User: A methionine flanked by charged and hydrophobic side chains sits on a helix of the YfcL protein. How does this nanobody meet that site?

Target: MTFSTVLNKFASSLPGTDTYVKLRQSMQTLIQEDPNNASVYFLVFGFARTYVMLYEDQEVSPQFAEDNQKLMLSYLHILDEALQKGDAASLYHALNRVVNEYENSKKVF

Starting nanobody: QLQLVESGGGLVQAGGSMRLSCAASRNIIDLAIGWHRQAPGKQRELVAKIFRTITIYADSVKGRFTISRDNTKNTVYLQMNSLKVEDTAVYYCAAGDILESRKYWGQGTQVTVSS

Structure prediction before any mutation:
Amino acid sequence: MTFSTVLNKFASSLPGTDTYVKLRQSMQTLIQEDPNNASVYFLVFGFARTYVMLYEDQEVSPQFAEDNQKLMLSYLHILDEALQKGDAASLYHALNRVVNEYENSKKVF
Amino acid sequence: QLQLVESGGGLVQAGGSMRLSCAASRNIIDLAIGWHRQAPGKQRELVAKIFRTITIYADSVKGRFTISRDNTKNTVYLQMNSLKVEDTAVYYCAAGDILESRKYWGQGTQVTVSS
């Protein structure tokens, strides 16, 4: 299991809470299997966990679900690019970029 | 172990207001806490939920109900305004910890809206 394969599975899945449950589970596994990159996986784990907690017991509009999937994918692509480069500086900058973009977002997750 | 105790339910006329309280037995800062309701013969449905600064409302109550919390009292409130007969239900407080997969429920409090 790699971050890229999890990203691709998320991107090809239907927008909805079940897809975030799987993302959360995959990030938890990656933390155990690749602890040197745990901060990346934990950041994504936290986003996915919050989405599930907020939306698991209700229906959201298709547009809301699609918009959030696109937003999450944008974060995943930033992190995946840095993981593929493999150097600490790239990971540091990618983590900070995602957090900064999140802080300027609507924070619906 | 988390215990949730609802209070504030009762009988109210349509158009009226009522506030429900949910007291938690421990700190609520990392809890997603909300209210569900179940009318006779219907499935339980989400009414409102709060987690950190995020609030969520069912479409049927948006603009009429407000969820809030007081972390110093470990209590979550549901302010219900402009009540309708169809708001009649048993209201349950429910909580989930971000670190646990387990969900906790209160005993429920009856809200009855008369025409």

Model: All structures and outcomes here are computed predictions, not laboratory measurements. That methionine, target Met53, touches binder Ala32 in CDR1 and Ile98 in CDR3. CDR2 covers target Thr50, Leu54 and Tyr55, while binder Lys49 and Lys103 form salt bridges with target Asp57. This design is our first reference, and every replacement is in the binder.

User: What does Ile98→Asp do in CDR3?

Model: It comes out far ahead in the prediction and becomes the reference. Isoleucine lies against target Arg49 and Met53. Aspartate still touches the methionine but adds salt bridges to target Arg24 and Arg49, so its charge probably suits this basic patch.

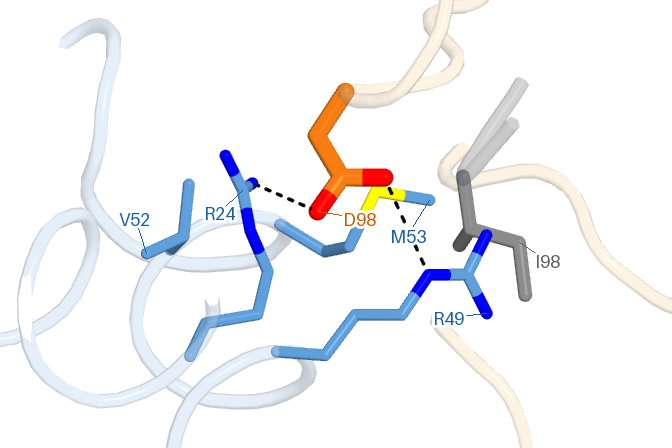
Ile98→Asp, with the old side chain gray, the new one orange, and target Arg24, Arg49 and Met53 blue. Throughout, dashed lines are the polar contacts of just the one model drawn; only those that persist from model to model count as bonds in the text.

User: And Lys49→His + Asp98→Tyr?

Model: Predicted binding is far weaker. In the reference, CDR2's Lys49 pairs with target Asp57 and hydrogen-bonds to the target backbone, while binder Asp98 engages both arginines. The variant cannot be placed reliably, so its contacts are unknown, and neither replacement can be singled out.

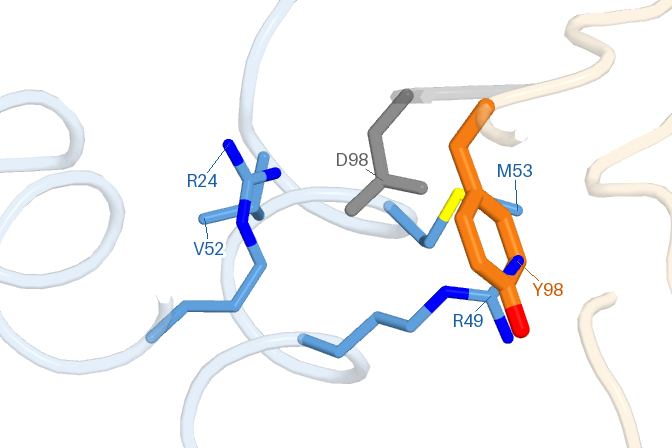
Asp98→Tyr, overlaid on the reference pose near target Arg24 and Arg49.

User: What about Asp98→Met alone?

Model: This trial falls far behind in the prediction, again with no trustworthy binding position. Methionine cannot form aspartate's salt bridges, which plausibly explains the loss.

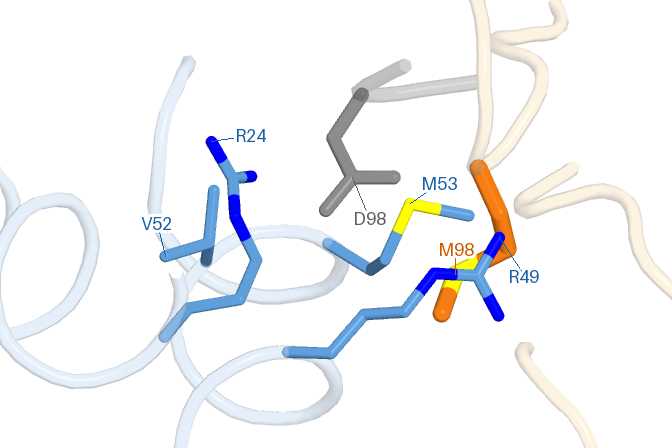
Asp98→Met, overlaid on the reference pose near target Arg24, Arg49 and Met53.

User: How does Ile56→Leu fare in CDR2?

Model: Predicted binding is essentially unchanged, so the reference stays. Both isomers rest against target Leu54 and Tyr55, which seem indifferent to where the side chain branches.

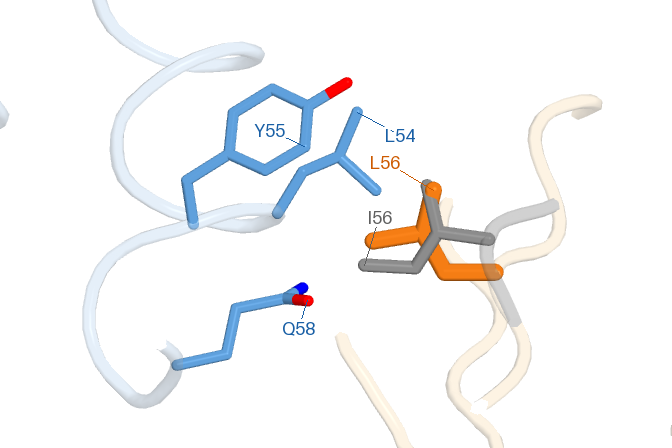
Ile56→Leu beside target Leu54, Tyr55 and Gln58.

User: And Lys103→Arg in CDR3?

Model: It comes out about level in the prediction and is not kept. Either positive side chain pairs with target Asp57, and arginine's extra packing there brings no evident benefit.

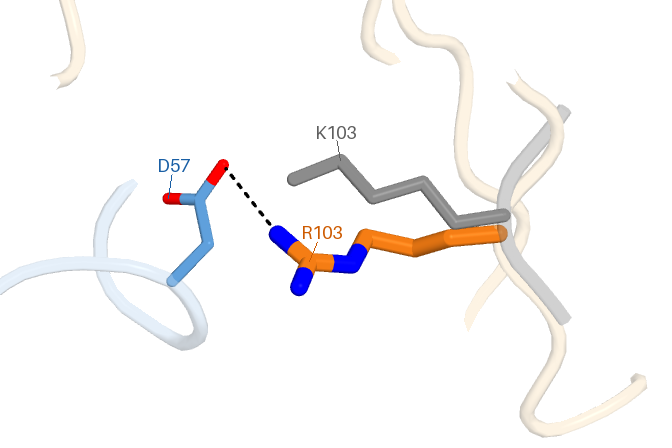
Lys103→Arg beside target Asp57.

User: What happens with Phe51→Ile in CDR2?

Model: Predicted binding is much weaker. The ring spans target Thr50, Met53 and Leu54, whereas isoleucine misses the threonine. Binder Asp30 also loses its salt bridge to target Arg49. A broad, flat side chain may cover this helix better.

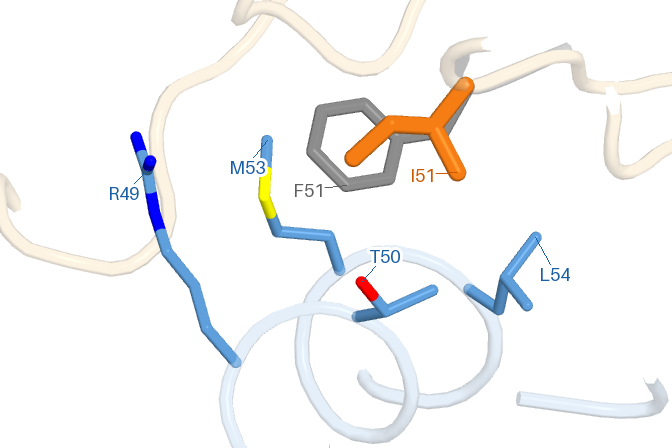
Phe51→Ile near target Thr50, Met53 and Leu54.

User: And Ile54→Asp, in the same loop?

Model: It comes out behind in the prediction. Isoleucine touches target Leu54 and Phe109, but aspartate reaches only the leucine. Placing a charge against these hydrophobic residues is probably costly.

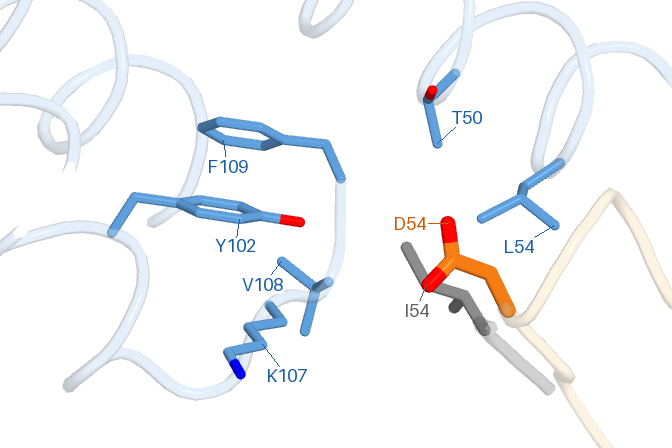
Ile54→Asp near target Leu54, Val108 and Phe109.

User: What about Ile54→Phe + Ile56→Leu?

Model: Predicted binding is stronger, and both replacements enter the reference. Phenylalanine keeps the contacts with target Leu54 and Phe109 and adds Thr50, while leucine touches the same residues as its predecessor. Since Ile56→Leu alone makes little difference, the larger ring is the likely contributor.

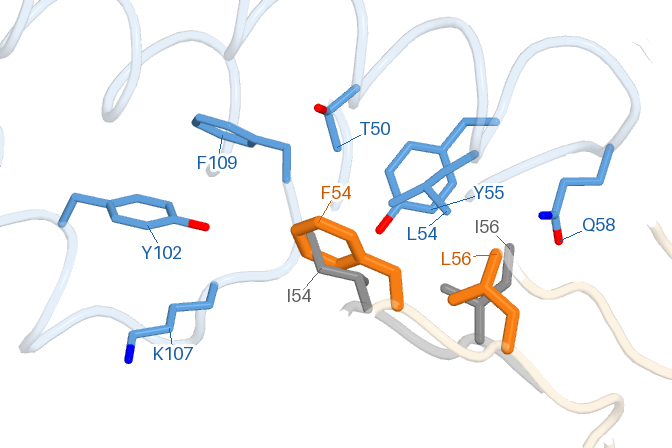
Ile54→Phe + Ile56→Leu near target Thr50, Leu54, Tyr55 and Phe109.

User: What does Gly96→Phe do in CDR3?

Model: It comes out ahead in the prediction and is carried forward. Glycine only grazes target Met53, whereas the ring lies against target Val52, Met53 and Glu56, apparently filling unused space. Nearby, binder Lys49 gains a salt bridge to target Glu56 and binder Leu99 meets target Phe45, although binder Asp98 loses its bridge to target Arg49.

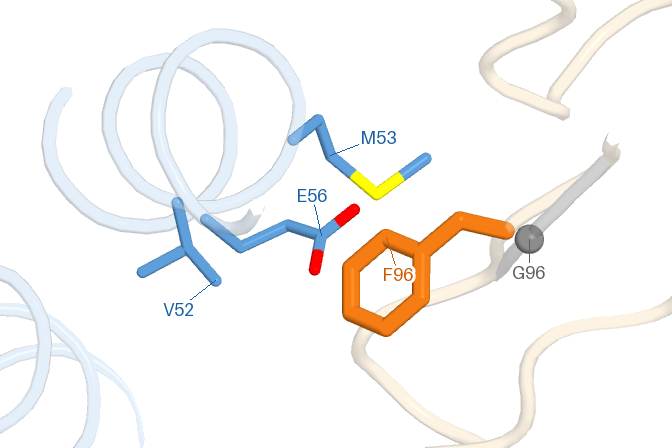
Gly96→Phe beside target Val52, Met53 and Glu56.

User: And Phe96→Tyr?

Model: The two roughly tie in the prediction, so phenylalanine stays. Tyrosine retains target Met53 and Glu56 but not Val52, and binder Asp98 pairs with target Arg49 again. Either aromatic ring seems to serve.

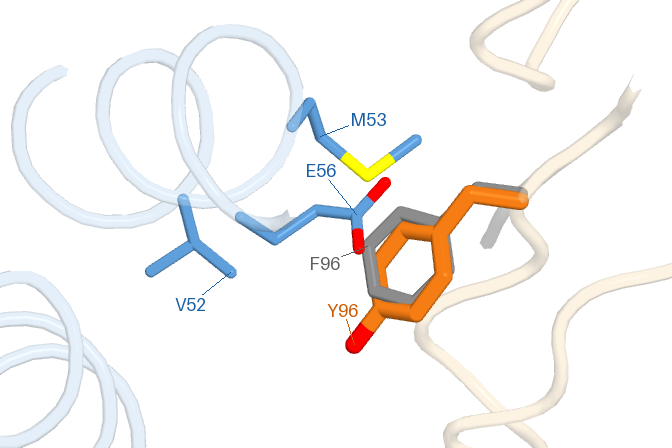
Phe96→Tyr beside target Val52, Met53 and Glu56.

User: How does Leu56→Asp fare?

Model: Predicted binding is weaker. Aspartate trades packing against target Leu54 and Tyr55 for a hydrogen bond to target Gln58. That bond apparently does not repay the lost hydrophobic contact.

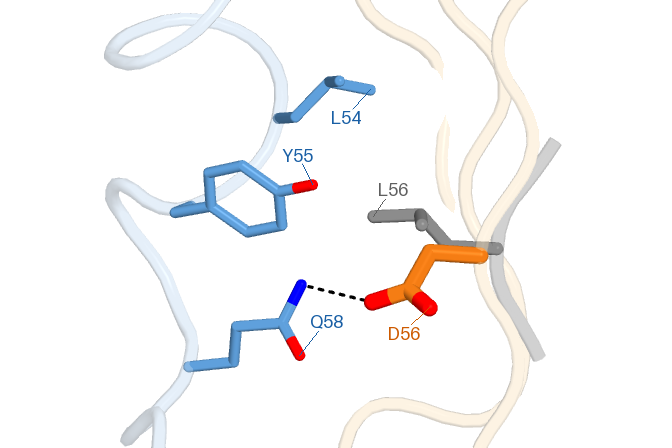
Leu56→Asp near target Leu54, Tyr55 and Gln58.

User: What about Leu56→Ile + Asp97→Arg?

Model: This trial lands far behind in the prediction. Isoleucine keeps target Tyr55 but touches Gln58 instead of Leu54. In CDR3, arginine forfeits aspartate's salt bridge to target Arg49 and finds no lasting partner, and binder Asp30 loses its bridge there too. Given the earlier tie between isoleucine and leucine, a positive charge near the basic patch is the likelier cause, though no trial isolates it.

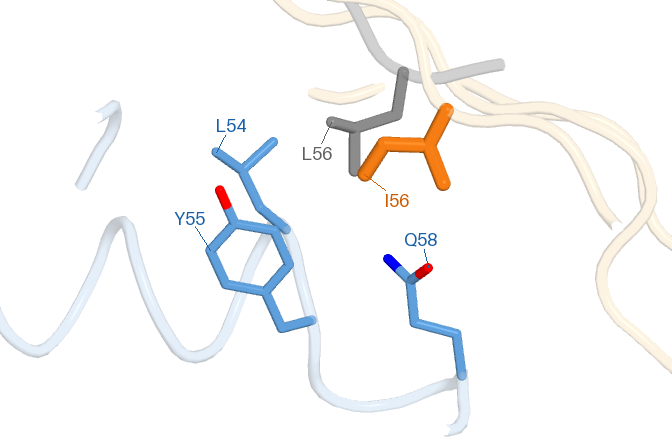
Leu56→Ile near target Leu54, Tyr55 and Gln58.

User: And Phe96→Lys?

Model: It weakens predicted binding. Lysine forms a salt bridge with target Glu56 but gives up the ring's contacts with target Val52 and Met53. Covering that nonpolar surface seems worth more than pairing charges.

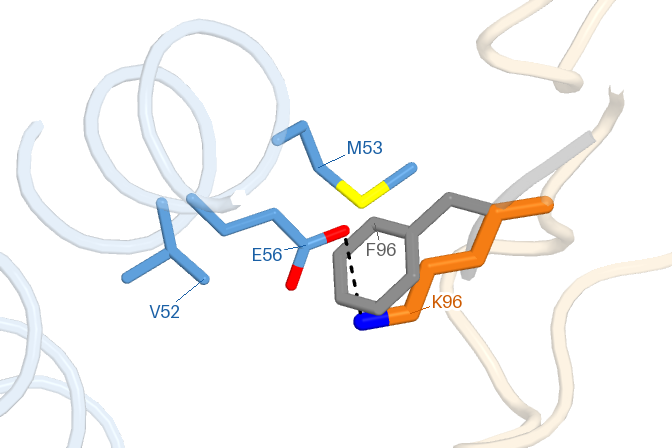
Phe96→Lys beside target Val52, Met53 and Glu56.

User: What happens with Asp98→Ala?

Model: Alanine comes out behind in the prediction. The backbone hydrogen bond to target Arg24 and the contact with target Met53 survive, but the salt bridge to that arginine and the packing against target Val52 disappear. This again suggests that the carboxylate matters.

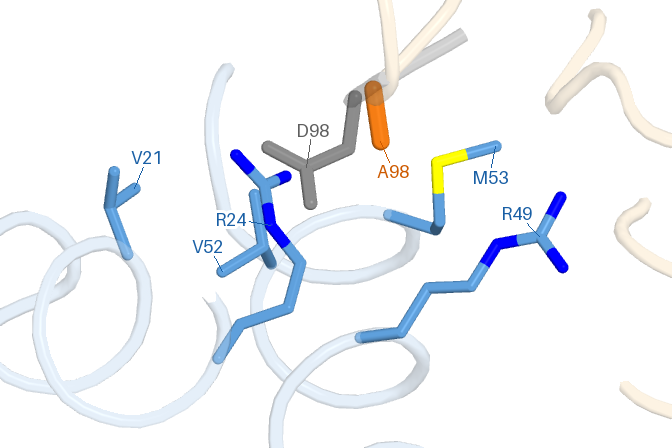
Asp98→Ala near target Arg24, Arg49, Val52 and Met53.

User: And Leu56→Val?

Model: Predicted binding holds about steady, and leucine stays. The shorter valine lets go of target Tyr55 but keeps target Leu54, which may be all the hydrophobic contact this position needs.

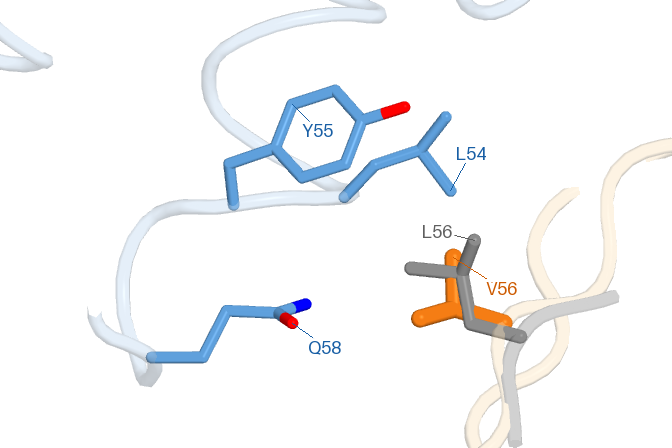
Leu56→Val beside target Leu54 and Tyr55.

User: How does Phe51→Met fare?

Model: Predicted binding is weaker. Methionine touches target Thr50, Met53 and Leu54 just as the ring does, so these contacts do not explain the result. Its flexibility may matter, as may the loss of binder Asp30's salt bridge to target Arg49, also seen with isoleucine here.

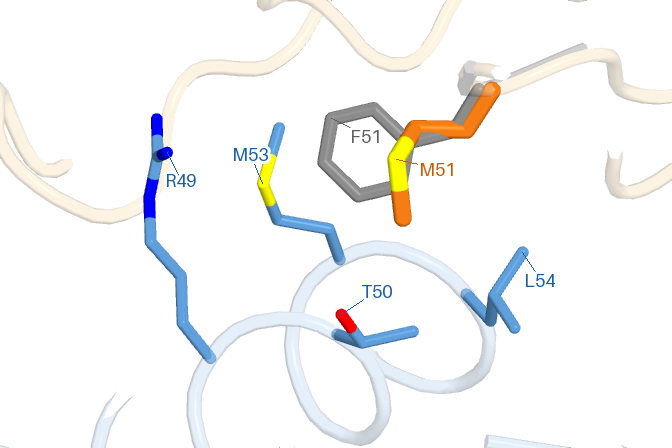
Phe51→Met near target Arg49, Thr50, Met53 and Leu54.

User: What about Phe96→Arg?

Model: It comes out behind in the prediction. Like lysine, arginine pairs with target Glu56 while losing target Val52 and Met53. It also brings its positive charge close to target Arg24, which may add repulsion.

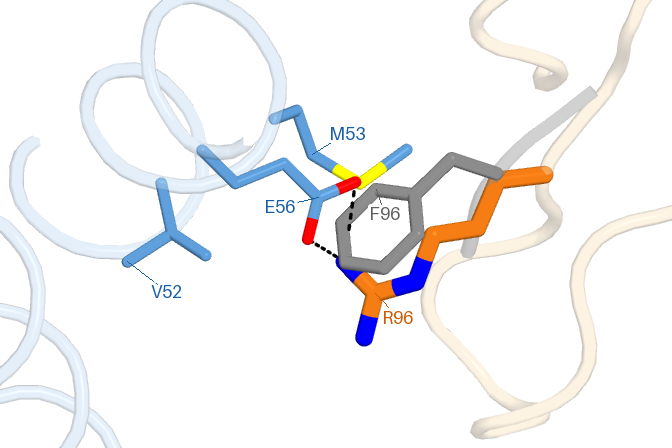
Phe96→Arg beside target Val52, Met53 and Glu56.

User: And Phe54→Asn?

Model: This replacement gives weaker predicted binding. Asparagine keeps target Leu54 and hydrogen-bonds to the backbone of target Lys107, but loses target Thr50 and Phe109. As with aspartate, a small polar group seems a poor substitute for hydrophobic bulk.

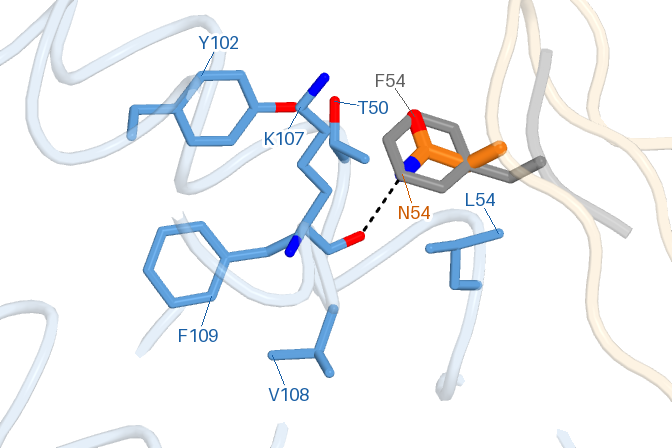
Phe54→Asn near target Thr50, Leu54, Lys107 and Phe109.

User: What does Asp97→Ser do?

Model: It is about even in the prediction, so the reference stands. Serine has no stable target contact, but as the salt bridge to target Arg49 goes, binder Asp98 forms one instead. The neighbouring acid may compensate.

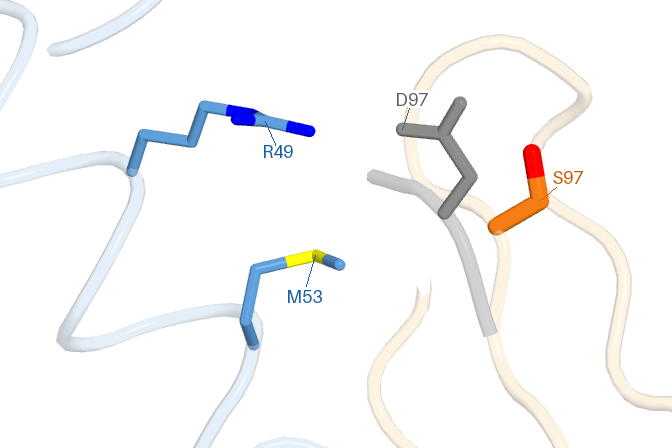
Asp97→Ser near target Arg49 and Met53.

User: Which design is best overall?

Model: The one carrying Ile54→Phe + Ile56→Leu + Gly96→Phe + Ile98→Asp. It comes out far ahead of the start in the prediction, with a confidently modelled interface.

Its sequence: QLQLVESGGGLVQAGGSMRLSCAASRNIIDLAIGWHRQAPGKQRELVAKIFRTFTLYADSVKGRFTISRDNTKNTVYLQMNSLKVEDTAVYYCAAFDDLESRKYWGQGTQVTVSS

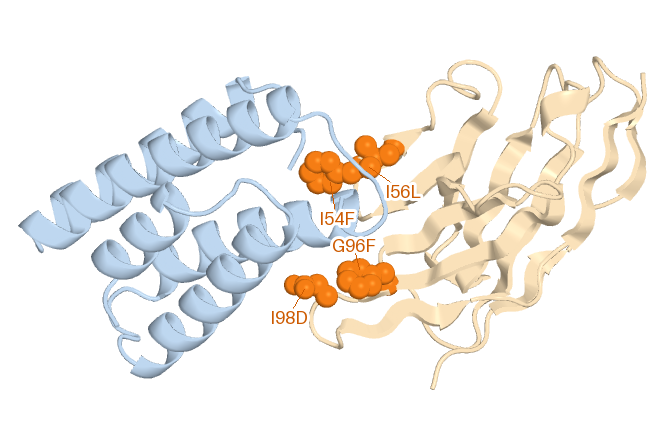
The whole complex, with the target pale blue, the binder pale orange and the side chains that differ from the start as orange spheres.

User: What does this target want from a binder?

Model: The predictions favor hydrophobic cover over the helix around target Met53 and Leu54. That means phenylalanine at binder positions 51 and 54, phenylalanine or tyrosine at 96, and leucine, isoleucine or valine at 56.

Around that core, they favor complementary charges. Binder Asp98 faces the basic patch of target Arg24 and Arg49, while binder position 97 accepts aspartate or serine. Binder Lys49 and Lys103 meet target Glu56 and Asp57, with arginine also tolerated at 103.

The predictions disfavor removing the acid at binder position 98, replacing the ring at 51, and putting small polar residues at 54, an acid at 56, or a positive charge at 96 and probably 97. In these trials, a new hydrogen bond or salt bridge does not make up for lost hydrophobic packing in the core.